# Designing a minibinder for a NifU-family FeS assembly protein

The surface covered by this binder runs along an exposed β-strand of the target, across the adjoining sheet and two cysteine-bearing loops, and onto a helical patch where nonpolar side chains lie beside basic ones. The target is a SUF system FeS assembly protein of the NifU family, from the Terrabacteria group. The 65-residue minibinder meets these regions with its third strand, first helix and second helix, respectively.

Target sequence: MIDRNIKREIMLDNYQNPFNKKIPNDKSYIKVNTNNESCIDNLDIYFKIEDNIIKDITFFGEACAISTSATSIMNRLLIGKTKEEVLNILDNYENMINEKEYNKDVLKDLNVYEEIYLQPNRKTCALLPTKAIRKVLENM

Starting binder: QIRIRLPNGSLLIREEPFTPVISYYEDEPDVAASLRRQKEVRRLRVARGALAPEEEIDAYLNGEQ

Predicted structure:
């Protein structure tokens, strides 16, 4: 179990200093909108994909602290990964949130959400980026 | 209503709440639309009383609903 103060620091830093929060200038990026009406979360996630590898991911929009920090952490982790590696990370992340067996070693900082399953109303926020990423993977 | 521009240039229209939609950029109006949407969502979140980020993170960590 990760220390509470460490979880807080990681999540708050990823909200205040989010990784690659910007609209890319390169029109080769694929844009995926993902939203959650109950939390009023609305994010665009942008992917640059070459040779079955995620070369870059950015995001832009407005969302709650859970969705924003999860997107920042996830996007940083996925850069440089192949489709198969990304699927493995997503499977383990969703298993963690859905109370199934998972490999915490592949999740890195995503492990800060290890107790989110205790709060059903926040699970949808933590899962917001995974919906966009899976949609892109289906089209790879 | 969600609109997707496919790689072949065609437009797919879907009515699925919370369903991610793929689109491909082609021009400057899309950037302007994204900026307007960010401002609109921010206003809606404030109007609905969304928690400040530290409060929301602490609510999660404290087991608060």
């Amino acid at each position: 179990m990760i220390d509470r103060n460490i979880k807080r620091e990681i999540m708050l830093d990823n909200y205040q200093n989010p990784f690659n929060k910007k609209i890319p200038n390169d029109k080769s990026y694929i844009k995926v909108n993902t939203n959650n009406e109950s939390c009023i979360d609305n994010l665009d996630i942008y992917f640059k994909i070459e040779d079955n590898i995620i070369k870059d991911i950015t995001f832009f929009g407005e969302a709650c602290a859970i969705s924003t920090s999860a997107t920042s952490i996830m996007n940083r982790l996925l850069i440089g990964k192949t489709k198969e590696e990304v699927l493995n990370i997503l499977d383990n992340y969703e298993n963690m949130i859905n109370e199934k067996e998972y490999n915490k070693d592949v999740l890195k900082d995503l492990n800060v959400y290890e107790e989110i399953y205790l709060q059903p109303n926040r699970k949808t926020c933590a899962l917001l980026p995974t919906k966009a990423i899976r949609k892109v993977l289906e089209n790879m | 209503q969600i609109r997707i521009r496919l790689p072949n240039g065609s437009l797919l229209i879907r009515e699925e709440p919370f369903t991610p939609v793929i689109s491909y950029y082609e021009d400057e109006p899309d950037v302007a639309a994204s900026l307007r949407r960010q401002k609109e969502v921010r206003r809606l979140r404030v109007a609905r009383g969304a928690l400040a980020p530290e409060e929301e993170i602490d609510a999660y960590l404290n087991g608060e609903q």

All structures and outcomes here are computed predictions, and none has been confirmed by experiment. Each variant is made from the best design so far, called the incumbent, and compared with it. Edits are always to the binder.

## 1. Tyr24→Glu

Tyr24, in the loop after the third strand, rests against target Ile30. After the edit, the predicted affinity is about the same. Glutamate finds no lasting partner, and nearby contacts loosen, including the backbone hydrogen bond from binder Val21 to target Asn33. The tyrosine's packing appears dispensable, and the starting design remains the incumbent.

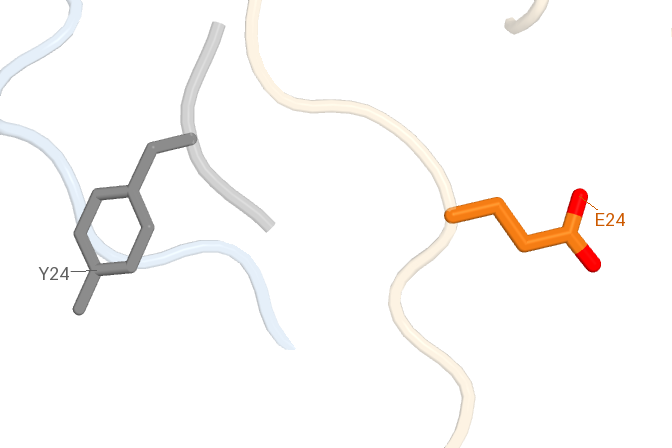
Tyr24→Glu, with the old binder laid onto the new pose, the old side chain gray and the new one orange; target residues, blue in close-ups, are too distant to draw here. Only one of the repeated predictions is pictured each time, with dashes for its possible hydrogen bonds; the description keeps to bonds found in a majority of the models.

## 2. Val31→Ile

Val31, in the first helix, touches target Ile23. The variant's modelled grip is hardly tighter or looser than before. Isoleucine meets the same residue and no other, so its extra carbon seems to add little. Valine stays.

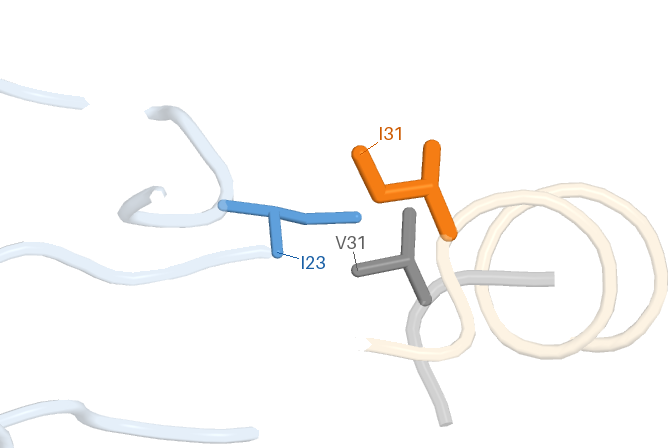
Val31→Ile beside target Ile23.

## 3. Ser34→Gln

Ser34, in the first helix, only grazes target Ile23, Lys31, Asp44, Tyr46 and Phe60. Set against the incumbent, the variant is predicted to bind worse.

Glutamine leans on target Ile23 but gains no hydrogen bond, and binder Gln38 loses its bond to the backbone of target Gly61. A longer side chain may fit poorly where the helix lies close over the target's sheet. The edit is dropped.

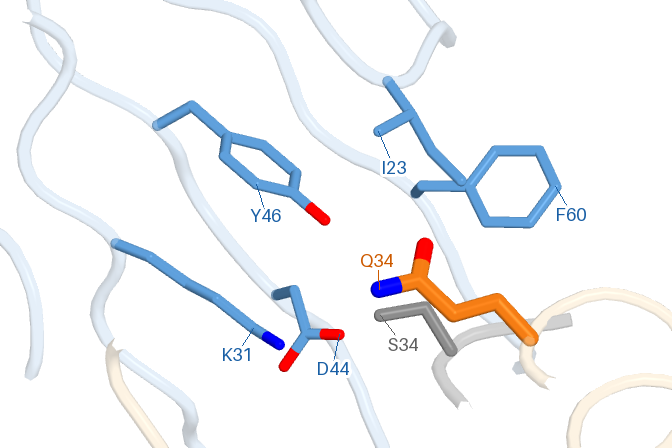
Ser34→Gln among target Ile23, Lys31, Asp44, Tyr46 and Phe60.

## 4. Pro20→Tyr

Pro20, in the third strand, lies against Lys131, Ala132 and Lys135 on a target helix. The computed verdict is beneficial, and this variant becomes the incumbent.

Tyrosine keeps those partners and also reaches Val32 and Thr34 on the target's strand. Elsewhere, binder Arg3 and Leu11 pick up target Asn139, and binder Ile13 meets target Lys135, while a few other contacts lapse. The ring probably helps by bridging the target's strand and helix. Removing proline, which seldom suits a β-strand, may also contribute.

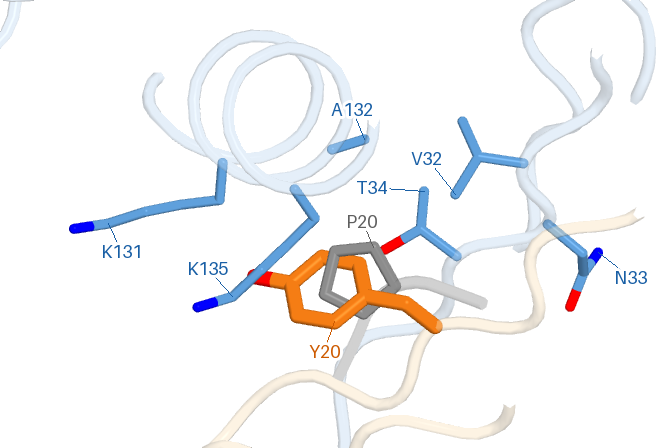
Pro20→Tyr with target Val32, Asn33, Thr34, Lys131, Ala132 and Lys135.

## 5. Val46→Ile

Val46 sits in the first helix and has no consistent contact with the target. With isoleucine there, the expected affinity is essentially unchanged. The new residue is no more engaged than the old one, which likely explains the result, and the edit is not kept.

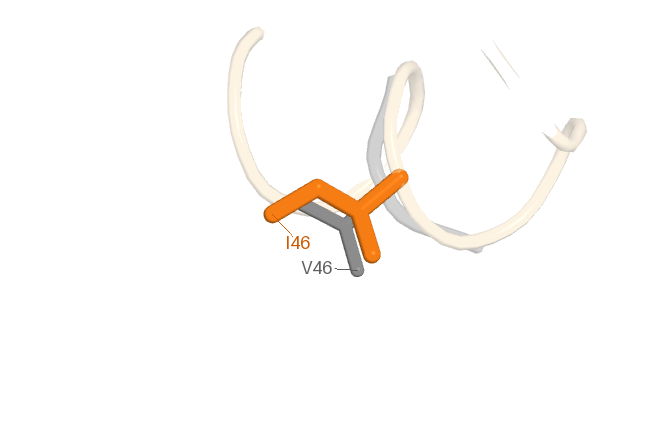
Val46→Ile, with no target residue near enough to draw.

## 6. Val21→Gln

Val21, in the third strand, pairs with target Asn33 through a backbone hydrogen bond. The variant's predicted hold on the target matches the incumbent's. Glutamine preserves the bond, as is plausible for an interaction that uses no side-chain atoms. Valine is retained.

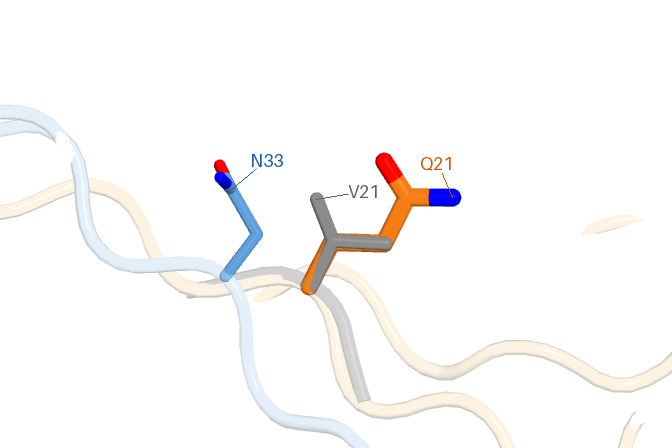
Val21→Gln opposite target Asn33.

## 7. Arg45→Thr

Arg45 extends from the first helix, lies along target Ile40, Ala63 and Cys64, and forms a salt bridge with target Asp41. Compared with the incumbent, the variant's modelled binding is judged far worse.

Threonine holds none of these contacts. The binder shifts, and its Val31, Ser34 and Leu35 come away from target Ile23 and Phe60. Arginine offers a long stem for packing and a positive tip for the aspartate, and a short, neutral residue supplies neither. It probably anchors the whole helix, and it stays.

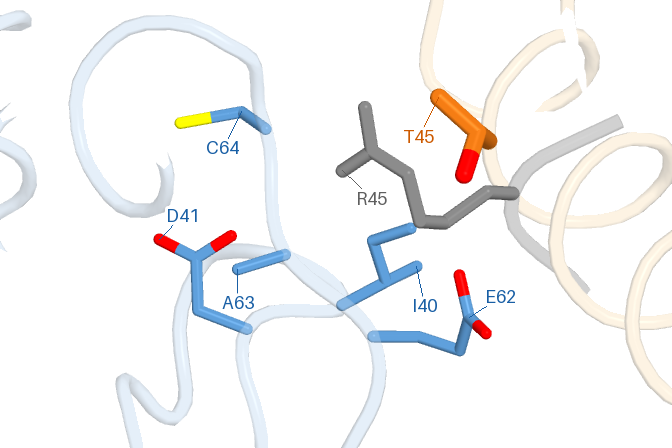
Arg45→Thr with target Ile40, Asp41, Glu62, Ala63 and Cys64.

## 8. Asp58→Glu

Asp58, in the second helix, forms salt bridges with target Arg4 and Arg8. The prediction finds the edit inconsequential. Glutamate makes both bridges too, which suggests that these flexible arginines can accommodate either length of acidic side chain. The incumbent stands.

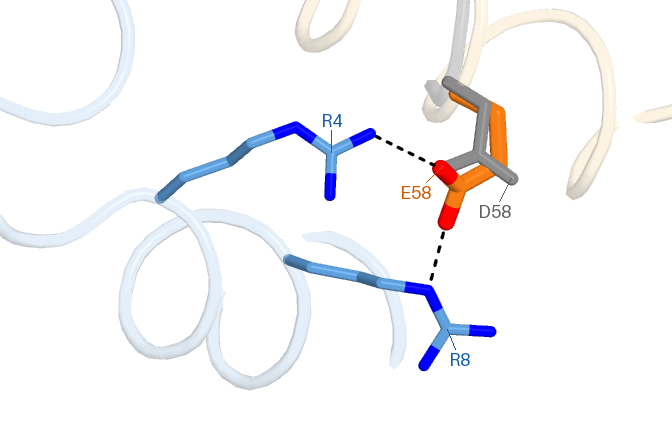
Asp58→Glu facing target Arg4 and Arg8.

## 9. Pro17→Glu

Pro17, in the loop before the third strand, shares a backbone hydrogen bond with target Glu37 and touches target Thr124. After the edit, the computed affinity stays about level.

Glutamate only brushes target Asn35, Asn36 and Glu37. Binder Gln38 and Tyr60 regain hydrogen bonds to the target's backbone, which may offset the local loss. Proline is kept.

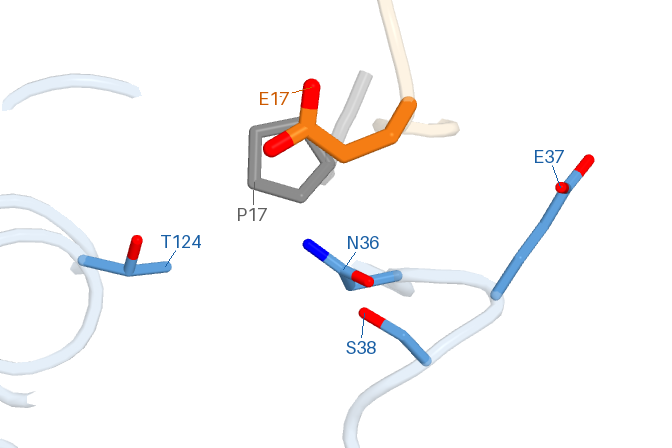
Pro17→Glu near target Asn36, Glu37, Ser38 and Thr124.

## 10. Val21→Phe

This edit puts an aromatic ring on the strand residue whose backbone pairs with target Asn33. The variant is expected to grip about as firmly as before. The backbone bond survives, and the ring finds nothing on the target to rest against. Since valine, glutamine and phenylalanine fare alike, this position seems to work through its main chain. The edit is not carried forward.

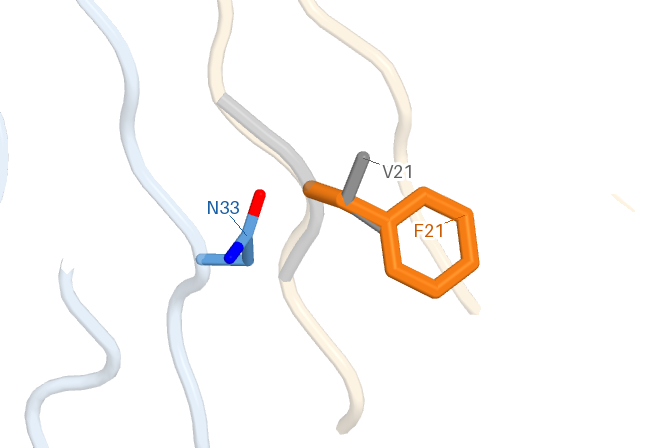
Val21→Phe opposite target Asn33.

## 11. Arg37→Ile

Arg37, in the first helix, lies against target Asn42 and forms a salt bridge with target Asp44, although it is also near the positive charge of target Lys31. Weighed against the incumbent, the variant has far worse predicted binding.

Isoleucine makes no lasting contact, and the binder moves, pulling its Arg3, Leu11 and Ile13 off target Asn139 and Lys135. Arginine's reach and charge pairing apparently outweigh any repulsion from the lysine. The edit is rejected.

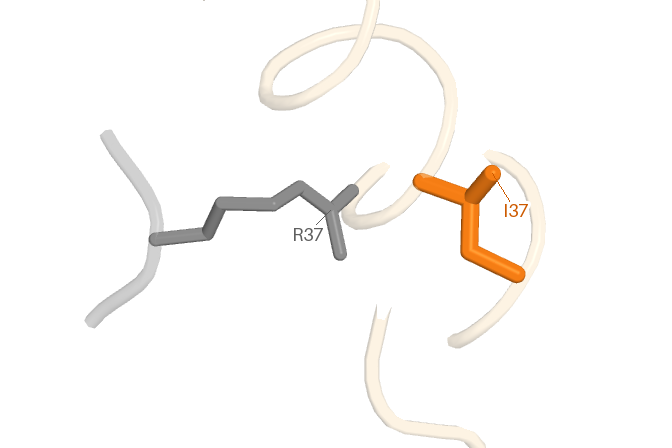
Arg37→Ile, with the old binder superimposed on the new pose and no target residue close enough to show.

## 12. Arg36→Ala

Arg36, also in the first helix, has no regular partner on the target. The modelled effect of the edit is negligible. Alanine makes no contact either and is well suited to a helix, so little seems to be at stake in the exchange. The incumbent is unchanged.

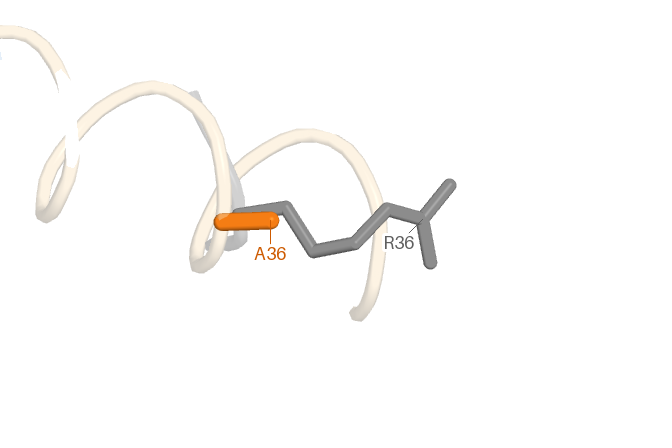
Arg36→Ala, with no target residue within drawing range.

## 13. Ser34→Tyr

In the incumbent, Ser34 of the first helix sits against target Phe60. After the change to tyrosine, the predicted affinity is lower.

The ring contacts target Ile23, Asp44 and Phe60, and the new residue hydrogen-bonds to that aspartate. However, binder Arg37 loses its salt bridge to the same residue, and binder Val31 leaves target Ile23. Tyrosine may be displacing a more valuable interaction than any it adds. Taken with the glutamine result, this suggests limited room at position 34, and serine stays.

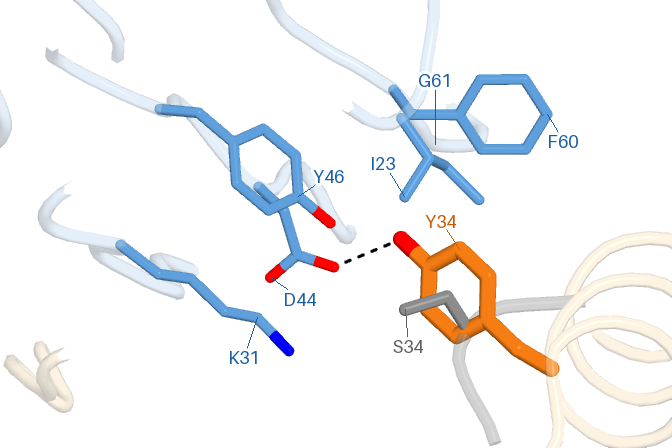
Ser34→Tyr among target Ile23, Lys31, Asp44, Tyr46, Phe60 and Gly61.

## 14. Tyr60→Asp

Tyr60, in the second helix, nestles among target Met11, Ile66, Tyr113, Glu115 and Ile116, and hydrogen-bonds to the backbone of target Val112 and Glu115. The variant's modelled grip is looser than before.

Aspartate keeps only the contacts with target Ile66 and Ile116, and binder Leu61 loses target Met11. The likely cost is that a small, charged group underfills a largely nonpolar pocket and cannot reach the backbone at its rim. Tyrosine is retained.

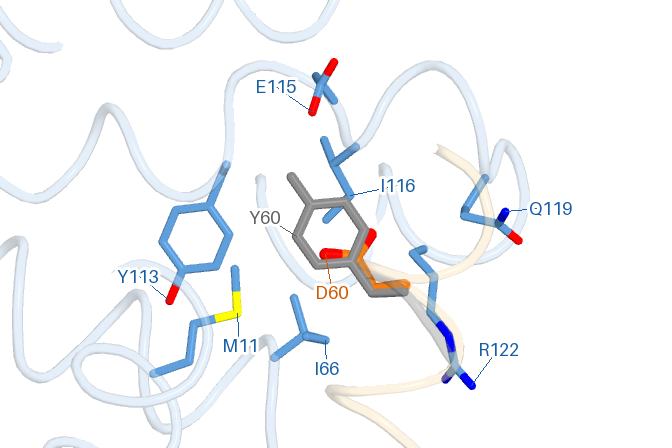
Tyr60→Asp with target Met11, Ile66, Tyr113, Glu115, Ile116, Gln119 and Arg122.

## 15. Tyr24→Gln

In the incumbent, loop residue Tyr24 hydrogen-bonds to the backbone of target Asn139. Variant and incumbent are judged equivalent in predicted binding. Glutamine bonds to the backbone of target Lys27 instead, apparently an even trade at the edge of the interface. The edit is not adopted.

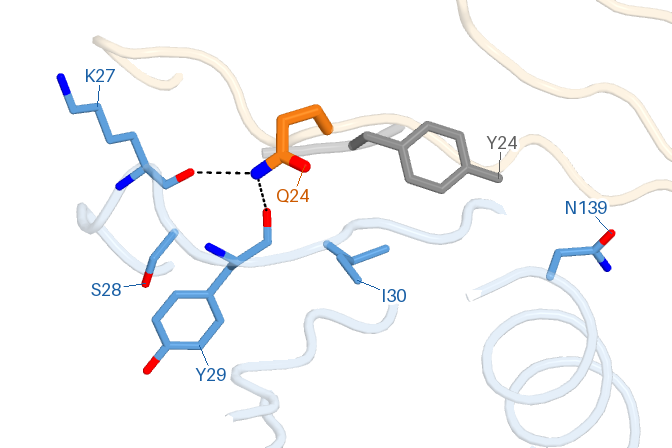
Tyr24→Gln near target Lys27, Ser28, Tyr29, Ile30 and Asn139.

## 16. Glu54→Pro

Glu54, near the start of the second helix, touches target Leu12. The computed verdict is neutral. Proline maintains that contact, and it is probably tolerated because the first turn of a helix does not need the backbone NH that proline lacks. Glutamate stays.

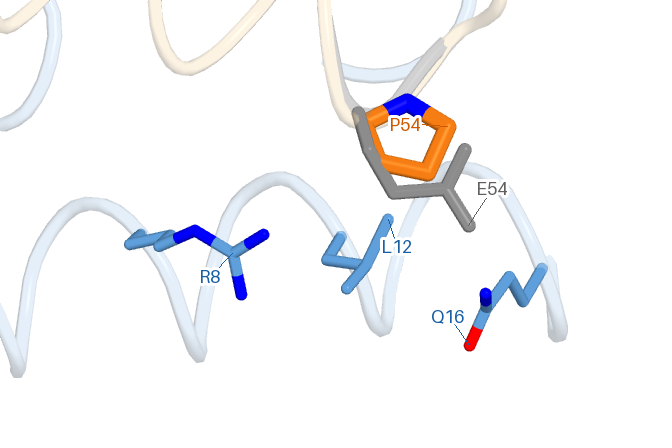
Glu54→Pro with target Arg8, Leu12 and Gln16.

## 17. Arg42→Glu

Arg42, in the first helix, lies against target Glu62 and forms a salt bridge with it. After the charge reversal, the expected affinity is much the same.

The new glutamate still touches target Glu62, now placing like charges together. Binder Pro29 and Gln38 gain some packing, but the contacts do not clearly explain why the reversal costs so little. The incumbent keeps its arginine.

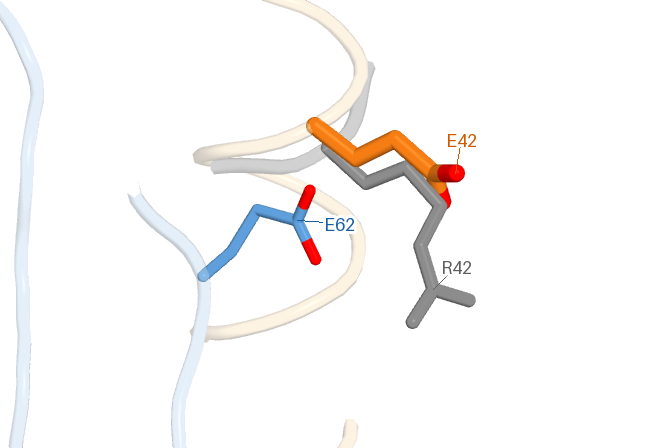
Arg42→Glu beside target Glu62.

## 18. Glu64→Ala

Glu64, in the binder's C-terminal tail, hydrogen-bonds through its backbone to target Arg122. The variant's predicted hold is neither noticeably firmer nor weaker. Alanine loses the bond and only skims target Gln119, suggesting that this tail contact contributes little. The edit is left out.

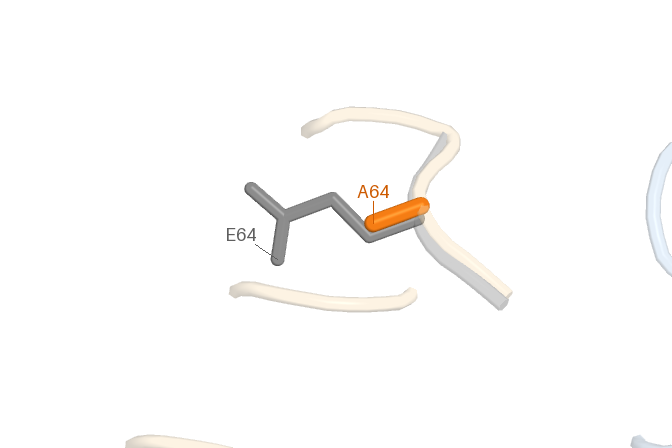
Glu64→Ala, with no target residue close enough to appear.

## 19. Tyr20→His

Tyr20, in the third strand, spans target Val32 and Thr34 on one side and target Lys131, Ala132 and Lys135 on the other. Against the incumbent, the variant's computed binding is judged better, and it takes over.

Histidine retains the contacts with the target helix, gives up target Val32 and forms a hydrogen bond to target Thr34. Binder Gln1, Phe18 and Tyr60 also gain contacts with target Lys135, Leu127 and Ile116, respectively. The smaller ring probably still bridges strand and helix while placing a polar atom where the threonine can use it.

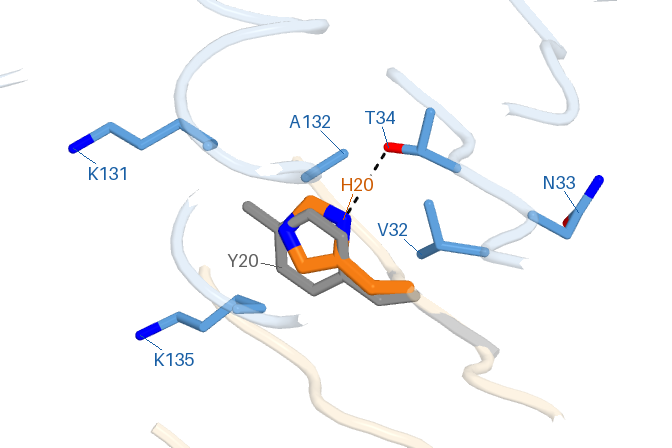
Tyr20→His with target Val32, Asn33, Thr34, Lys131, Ala132 and Lys135.

## The final design

The best design differs from the start only by Pro20→His, reached by way of tyrosine, and is predicted to bind far better. Its interface is modelled with confidence.

Final binder: QIRIRLPNGSLLIREEPFTHVISYYEDEPDVAASLRRQKEVRRLRVARGALAPEEEIDAYLNGEQ

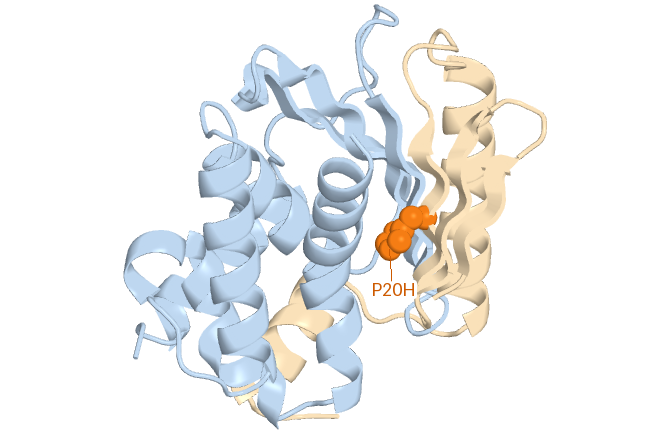
The whole final complex, with the target pale blue, the binder pale orange and the changed side chain, binder His20, as orange spheres.

## What this target wants from a binder

Along the target's exposed strand, the predictions favor backbone pairing from binder positions 19, 21 and 23 to target Asn35, Asn33 and Lys31. Position 20 does better with a ring than with proline, and best with histidine, which can both rest on the target helix and hydrogen-bond to target Thr34.

In the first helix, they favor long, positive side chains at 37 and 45, reaching target Asp44 and Asp41. A shorter, neutral replacement at either site shifts the binder and brings a large predicted loss. Position 34 is best kept small, even though a bulky residue can add contacts. Salt bridges are not equally valuable: the one from binder Arg42 can be lost with little modelled effect.

In the second helix, the predictions favor tyrosine at 60, filling the pocket around target Met11, Ile66 and Ile116 and bonding to the nearby backbone. Either acidic residue serves at 58, opposite target Arg4 and Arg8.

Binder positions 17, 21, 24, 31, 36, 46, 54 and 64 accept the edits tried without predicted benefit. The changes to avoid are short, neutral residues at 37 or 45, added bulk at 34, and a small acid in place of the ring at 60.